User: A leucine on one helix of my target lies where the CDR1 and CDR3 loops of a nanobody meet. The target is a type II toxin-antitoxin system RelE/ParE family toxin from Eubacteriales.

Target sequence: MKLRYTPEARADVREMLEYIRETLKNPLAANRIAARLLESCSRLKDQPLMGATLAEKVGRETDLRYLISGKHIVFYRVEDDAVSVIRILDGRTNYMRVLFHEQN

Starting nanobody: EVQLVESGGGLVQAGGSLGLSCSASGLAGRIYLMGWYRQAPGKQREFVARITVDGITYYADTVKGRFTISRDNAKNTVYLQMNSLKPEDTAVYYCSSQYGFEDEYWGQGTLVTVSS

Predicted structure:
């Protein structure tokens, strides 16, 4: 299957890597984290159902799946011809608010 | 323009060895992930190996212990050393690379034929 990233997922990664590189002054960690996220996402081409269903985790109706890569959670959807990465969020944050546009 | 060029394919007898390489050109910056896939006649393209920019390797179960992936970051080149080759390894081998979180770039493939 093809692997695609939404504009929101791309922005998530860009903001995360920019923070690590520029605020934390750690370009080597940024490179390592980017490579790990990409590798985790690349597995979805071969095993699109390897992630868990989000509906079971949070008790809400959604067609999203997720997988964990280090401290981050990759939220994705399996489509007819592709896997679409929807968001890549820090697992230590209130990612539910971001995913479902809820006030915290 | 991004180009990935595979080389090193050919005919080899079962039990033999073959080394593949893939050079990426037309790219400015860091390639976070490079890898190899293969497609045998009448089959789906399958994962063979991937390597991260910091050298962590991943292999399909069917090739573990026989194949070794490596990369030279200065040359933007990925290598696949294939040992103990079997007729089942016969396929077109494709190189892939990823920059940031966009679609993958693919080479045109190099044919590996393992005769029994």
């Amino acid at each position: 299957m093809k692997l695609r990233y939404t504009p929101e997922a791309r922005a998530d990664v860009r903001e995360m890597l920019e923070y690590i590189r520029e605020t934390l002054k750690n370009p080597l960690a940024a490179n390592r984290i980017a490579a790990r996220l990409l590798e985790s996402c690349s597995r979805l081409k071969d095993q699109p159902l390897m992630g868990a269903t989000l509906a079971e985790k949070v008790g809400r109706e959604t067609d999203l799946r997720y997988l964990i890569s280090g401290k981050h959670i990759v939220f994705y959807r399996v489509e007819d011809d592709a896997v679409s990465v929807i968001r890549i969020l820090d697992g230590r944050t209130n990612y539910m608010r971001v995913l479902f546009h809820e006030q915290n | 323009e991004v180009q990935l060029v595979e080389s090193g394919g050919g005919l080899v007898q079962a039990g033999g060895s073959l080394g593949l390489s893939c050079s990426a050109s037309g790219l400015a910056g860091r390639i976070y992930l490079m890898g190899w896939y293969r497609q045998a006649p009448g089959k789906q393209r399958e994962f063979v190996a991937r390597i991260t920019v910091d050298g962590i390797t991943y292999y399909a179960d069917t090739v573990k212990g026989r194949f070794t992936i490596s990369r030279d970051n200065a040359k933007n080149t990925v290598y696949l050393q294939m040992n103990s080759l079997k007729p089942e390894d016969t396929a077109v081998y494709y190189c892939s690379s990823q920059y940031g979180f966009e679609d993958e770039y693919w080479g045109q493939g190099t044919l590996v034929t393992v005769s029994s």

Expert: That is target Leu38, which binder Tyr32, Leu33, Gln98 and Phe101 lie against. All structures and binding outcomes here come from computation, with nothing measured in a lab. Numbering runs sequentially along each chain and follows no antibody scheme. Each candidate mutates the binder and is compared with the best design so far.

User: The Thr52 to Val candidate and the starting design are predicted to bind about equally. True or false?

Expert: False, it is predicted to bind worse. In CDR2, Thr52 rests against target Ala35, whereas valine meets target Glu39. Binder Arg30 also loses target Asn31, and binder Ile56 loses target Arg36. Swapping a hydroxyl for a methyl may shift how the loops sit.

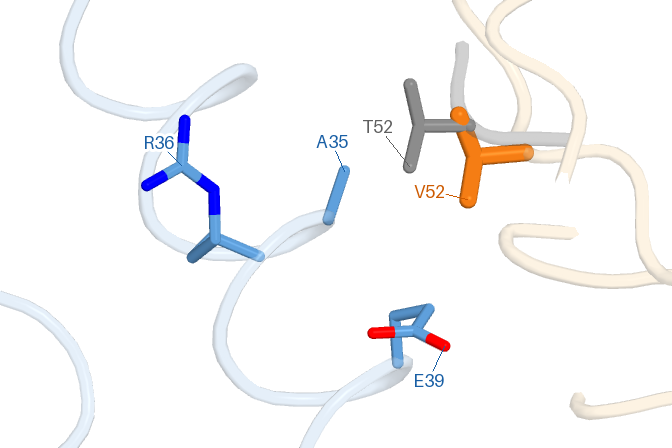
Thr52 to Val, with the old side chain gray, the new one orange, and target Ala35, Arg36 and Glu39 blue. In every panel, a dashed line is a polar contact in that particular model; the discussion ignores those that don't recur across predictions.

User: Can Glu102 to Asp out-bind the best design so far?

Expert: No, the prediction is a tie. This CDR3 glutamate only grazes target Arg10, while aspartate packs against it and forms a salt bridge. Binder Arg30 stops packing against target Asn31, which might offset the gain.

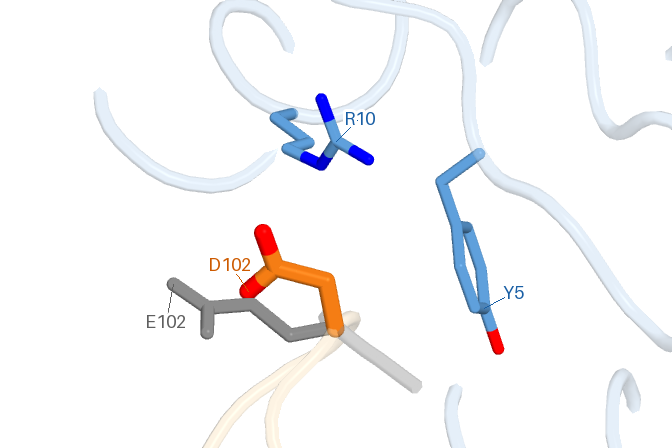
Glu102 to Asp, with target Tyr5 and Arg10.

User: Is Asp103 to Phe predicted to be an improvement?

Expert: No, it comes out roughly equal. Neither side chain at this CDR3 position keeps steady contact with the target, which probably explains the tolerance, although binder Ile56 slips off target Arg36.

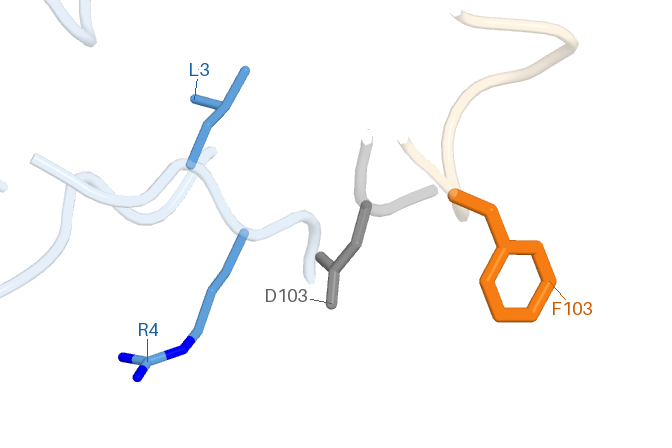
Asp103 to Phe, with target Leu3 and Arg4.

User: Does Tyr58 to Glu do anything to binding?

Expert: Yes, it greatly weakens predicted binding. The CDR2 tyrosine lies against target Glu39, and with glutamate the binder has no reliable placement. A plausible reason is that the mutation removes a packing ring and puts one negative charge beside another.

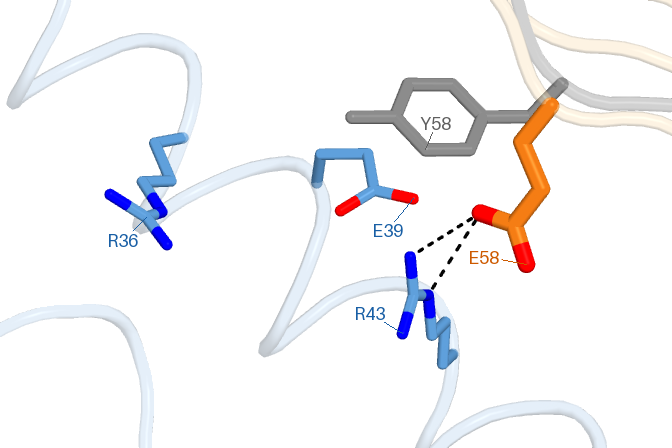
Tyr58 to Glu, with target Arg36, Glu39 and Arg43.

User: True or false: Tyr58 to Trp weakens predicted binding.

Expert: True, it is predicted to be weaker. Tryptophan packs against target Glu39 just as tyrosine does, so the contacts do not explain the loss.

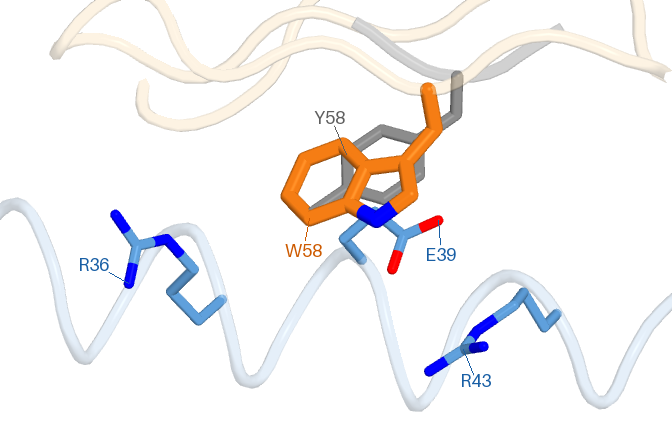
Tyr58 to Trp, with target Arg36, Glu39 and Arg43.

User: Does Leu33 to Tyr sacrifice binding strength?

Expert: Yes, the predicted loss is large. Leu33 in CDR1 fits against target Leu38 and Glu39, while the tyrosine candidate cannot be positioned with confidence. The larger ring may not fit so close to the helix.

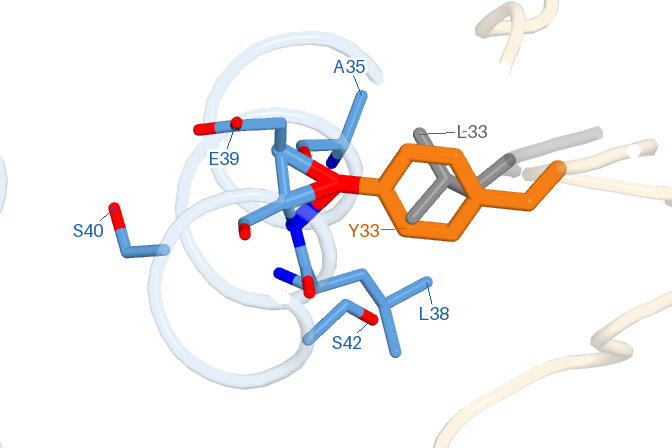
Leu33 to Tyr, with target Ala35, Leu38, Glu39 and Ser42.

User: Combining Tyr32 to Val, Ile56 to Val and Phe101 to Leu leaves predicted binding about equal. True or false?

Expert: False, predicted binding is far worse. Binder Val32 keeps target Ala35 and Leu38 but loses Arg21, Asn31 and Ala34. Binder Val56 scarcely reaches target Arg36, where isoleucine packs. Binder Leu101 keeps target Tyr5, Val13 and Leu38, loses Ala34 and Leu37, and trades a backbone hydrogen bond to Arg10 for packing. Framework Tyr37 also loses its hydrogen bond to target Lys45. The smaller side chains probably underfill the interface, though their effects cannot be separated.

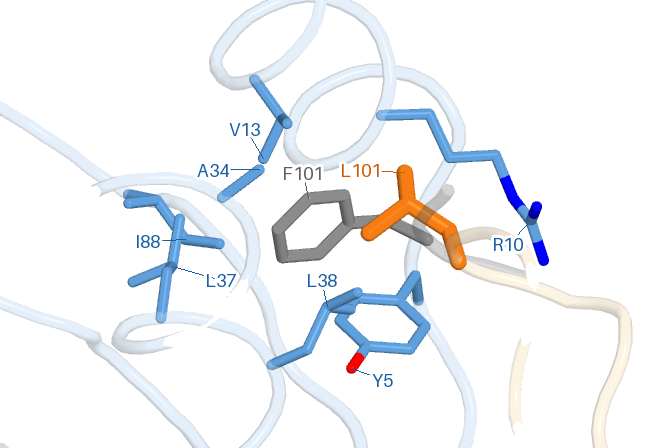
Phe101 to Leu, with target Tyr5, Arg10, Val13, Ala34, Leu37 and Leu38.

User: Can a candidate with Tyr32 to Trp, Tyr58 to Trp and Gln98 to Ser out-bind the best design so far?

Expert: No, it is predicted to fall far short. Beforehand, binder Tyr32 lies along the target helix, Tyr58 meets target Glu39, and Gln98 touches target Leu38 and hydrogen-bonds to target Ser42. Afterward, the placement is too uncertain to read contacts. Tyr58 to Trp is unfavorable alone, but the others' share is unknown.

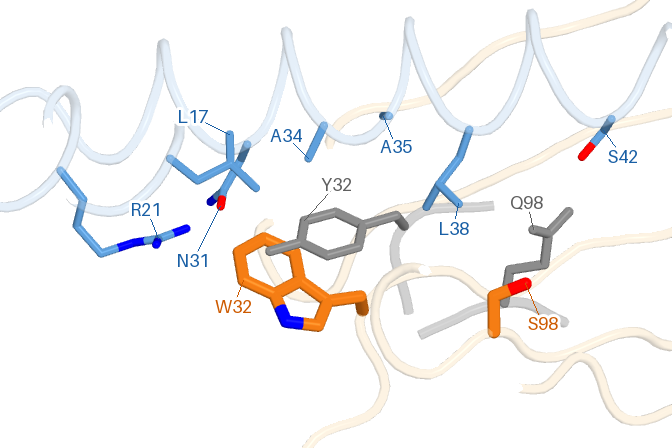
Tyr32 to Trp and Gln98 to Ser, with target Arg21, Asn31, Leu38 and Ser42.

User: Is Asp54 to Ser expected to improve binding?

Expert: No, it is a large predicted step backward. Asp54 in CDR2 packs against target Arg32 and forms a salt bridge with target Arg36. Serine holds neither, and binder Ile56 loses that same Arg36. This positive patch appears to need a negative partner.

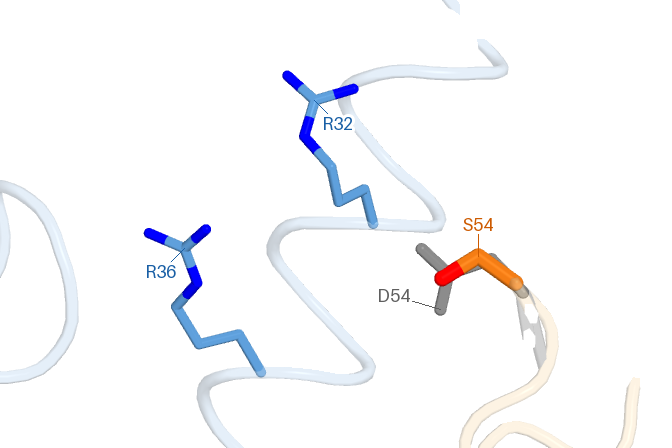
Asp54 to Ser, with target Arg32 and Arg36.

User: Do Tyr32 to Phe, Arg50 to Ile and Gly100 to Ile together affect binding?

Expert: Yes, computed binding drops sharply, and no dependable complex emerges. Binder Tyr32 loses the hydroxyl that bonds to target Arg21. Arg50 in CDR2, which touches target Ser42, loses the charge that pairs with target Glu39. Gly100 in CDR3 gains bulk beside target Leu38. Any of these could contribute.

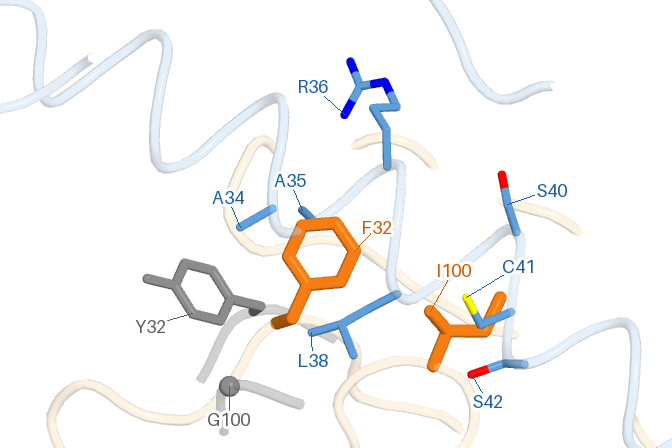
Tyr32 to Phe and Gly100 to Ile, overlaid on the earlier design's pose, with target Ala34, Ala35, Leu38 and Ser42.

User: True or false: Asp54 to Gln makes a weaker binder in the predictions.

Expert: True, it is predicted to be much weaker. Glutamine still touches target Arg32, but the salt bridge to target Arg36 disappears, as does binder Ile56's packing there. As with serine, the missing charge is the likely cause.

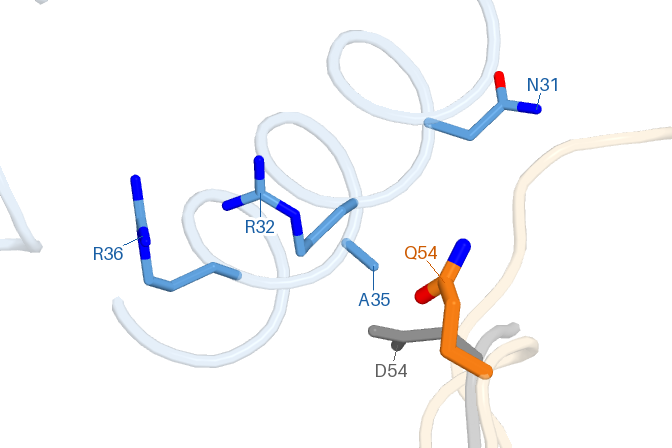
Asp54 to Gln, with target Asn31, Arg32, Ala35 and Arg36.

User: Does combining Asp54 to Glu, Gln98 to Leu and Gly100 to Pro cost binding strength?

Expert: Yes, the predicted cost is heavy, and the binder's position becomes uncertain. Glutamate keeps the charge that pairs with target Arg36 but is longer, leucine cannot make glutamine's hydrogen bond to target Ser42, and proline restricts the backbone near target Leu38. No single mutation can be blamed.

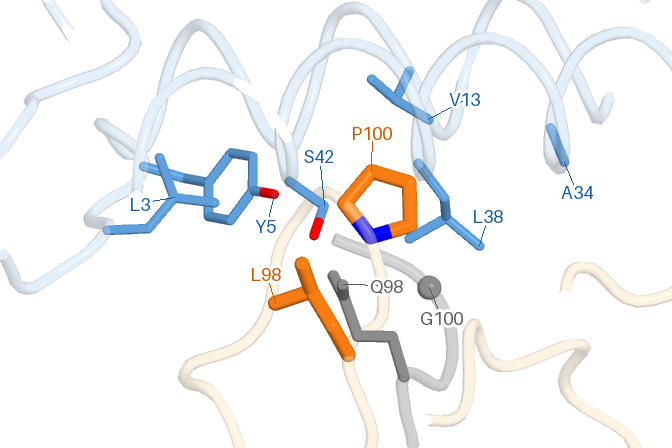
Gln98 to Leu and Gly100 to Pro, with target Tyr5, Val13, Leu38 and Ser42.

User: Val53 to Met is predicted to bind about as well as the best design so far. True or false?

Expert: True, they are predicted to bind about equally. Val53 in CDR2 only brushes target Asn31 and Ala35. The longer methionine packs against that asparagine, apparently to little effect. The starting design remains the best design so far.

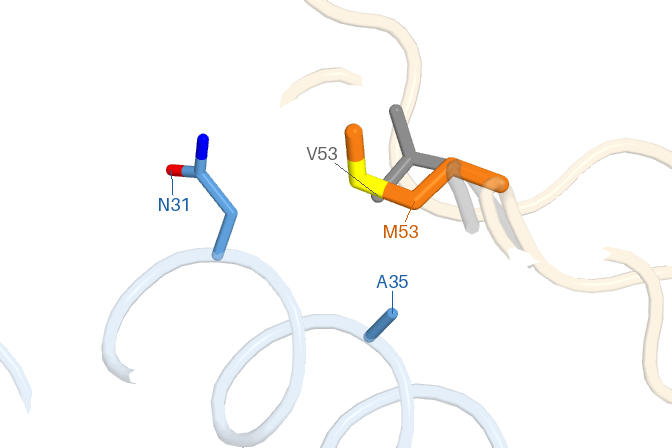
Val53 to Met, with target Asn31 and Ala35.

User: Can Tyr32 to Leu out-bind it?

Expert: Yes, it is predicted to, and this mutation carries forward. Leucine gives up the hydrogen bond to target Arg21 but keeps the packing against target Asn31, Ala34, Ala35 and Leu38. Binder Arg50 gains packing against target Glu39, while binder Arg30 loses its contacts with target Asn31 and no longer sits near the like-charged target Arg21. Leucine may suit this largely nonpolar patch better, and reduced repulsion may help.

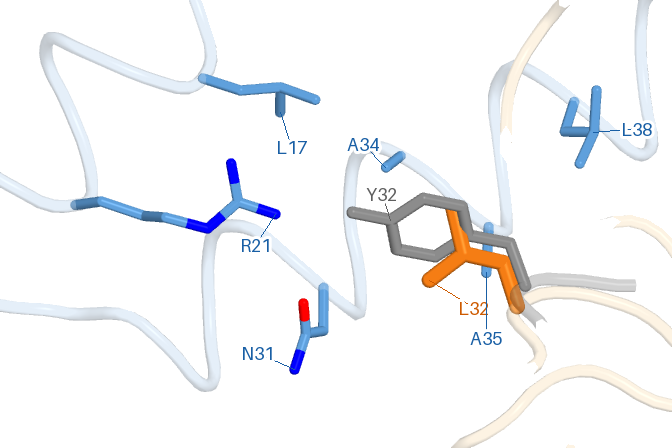
Tyr32 to Leu, with target Arg21, Asn31, Ala34, Ala35 and Leu38.

User: Are Leu33 to Gly, Arg50 to Gly and Gly100 to Ser together a predicted improvement on the Leu32 design?

Expert: No, they are a major predicted setback, leaving no trustworthy pose. The glycines remove binder Leu33's packing against target Leu38 and Glu39, and binder Arg50's salt bridge to that glutamate. Serine replaces a glycine that hardly meets target Leu38. A hollowed-out interface is a reasonable explanation, though no mutation is isolated.

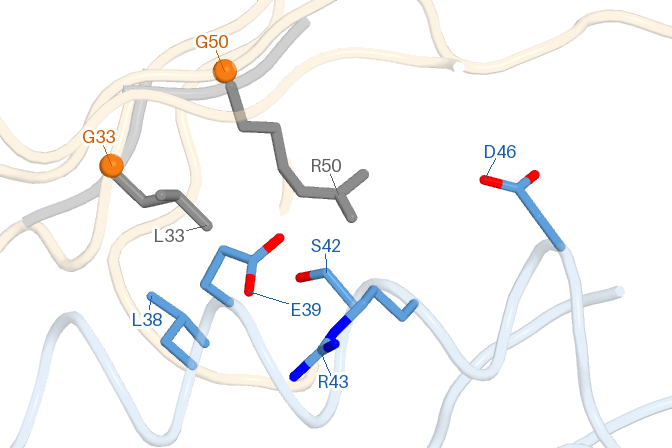
Arg50 to Gly and Leu33 to Gly, overlaid on the earlier design's pose, with target Leu38, Glu39, Ser42 and Arg43.

User: Do Leu32 to Tyr, Gln98 to Glu and Gly100 to Lys together change binding at all?

Expert: Yes, they weaken predicted binding. Binder Tyr32 regains its hydrogen bond to target Arg21. Binder Glu98 keeps target Leu38 and Ser42 and adds a salt bridge to target Lys45, while binder Lys100, like glycine, only skims target Leu38. Binder Arg50 gains a salt bridge to target Asp46 but loses packing against target Glu39. Undoing the favorable leucine may account for the decline, and the added salt bridges do not rescue it.

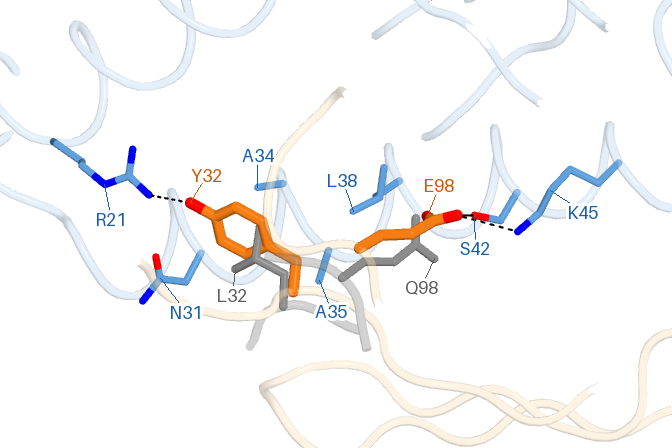
Leu32 to Tyr and Gln98 to Glu, with target Arg21, Leu38, Ser42 and Lys45.

User: True or false: Val53 to Ile weakens predicted binding.

Expert: False, predicted binding barely shifts. In the Leu32 design, valine already packs against target Asn31, and the slightly larger isoleucine does the same. The best design so far keeps valine.

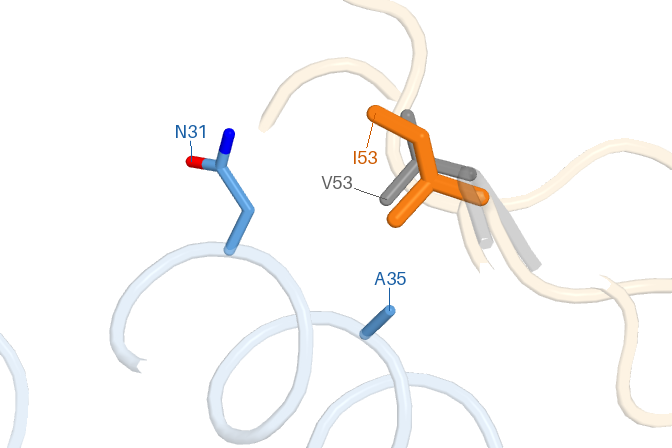
Val53 to Ile, with target Asn31 and Ala35.

User: Does combining Met34 to Trp, Val53 to Ile and Tyr58 to Arg sacrifice binding strength?

Expert: No, predicted strength improves, and all three carry forward. Binder position 34 in CDR1 has no steady target contact before or after, and position 53 keeps target Asn31. Binder Arg58 retains tyrosine's packing against target Glu39, adds a salt bridge to it, and lies against target Arg43 despite their like charges. Binder Thr52 also gains target Glu39, binder Arg50 is no longer close to target Arg43, and binder Gln98 loses its hydrogen bond to target Ser42. The new salt bridge is a plausible contributor, especially as glutamate at 58 fares so badly. Val53 to Ile is neutral alone, but nothing separates Arg58 from Trp34.

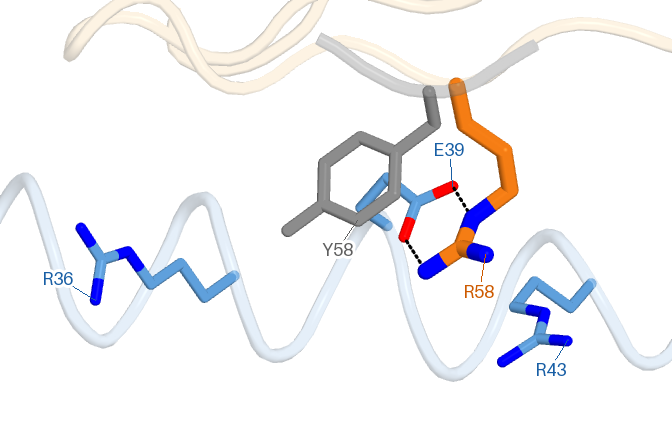
Tyr58 to Arg, with target Arg36, Glu39 and Arg43.

User: Which design is best overall?

Expert: The one carrying Tyr32 to Leu, Met34 to Trp, Val53 to Ile and Tyr58 to Arg. It is predicted to bind far better than the start, with a confidently modelled interface.

Final nanobody: EVQLVESGGGLVQAGGSLGLSCSASGLAGRILLWGWYRQAPGKQREFVARITIDGITRYADTVKGRFTISRDNAKNTVYLQMNSLKPEDTAVYYCSSQYGFEDEYWGQGTLVTVSS

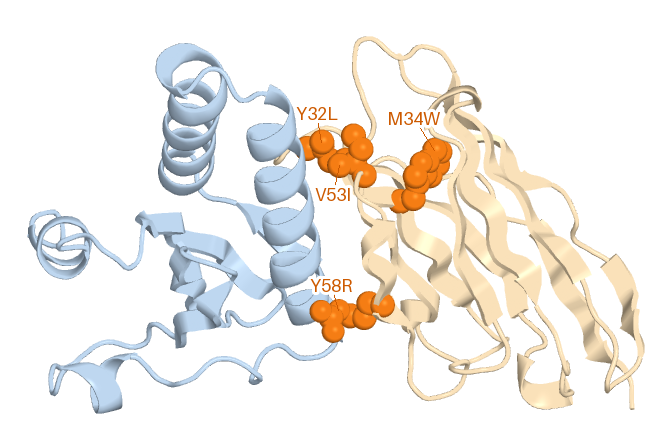
The whole final complex, with the target pale blue, the binder pale orange, and side chains that differ from the start as orange spheres.

User: What does this target want from a binder?

Expert: The predictions favor well-fitted nonpolar side chains around target Leu38: leucines at binder positions 32 and 33, with Phe101 reaching across to target Tyr5, Val13 and Leu37. Around that core, they favor complementary charges. Binder Asp54 pairs with target Arg36, binder Arg50 and Arg58 with target Glu39, and binder Glu104 with target Lys45, which also hydrogen-bonds to binder Tyr37.

Single mutations support binder Leu32, Leu33, Thr52 and Asp54. The case for Trp34, Arg50, Arg58, Gln98 and Phe101 rests on combined mutations, and that for Tyr37 and Glu104 on contacts alone. Binder positions 53, 102 and 103 tolerate the substitutions tried.

In the binder, the predictions argue against a neutral residue at 54, glutamate or tryptophan at 58, a bulky ring at 33, valine at 52, and shrinking several interface side chains at once. An extra salt bridge does not by itself ensure better predicted binding, so weigh it against the packing that changes around it.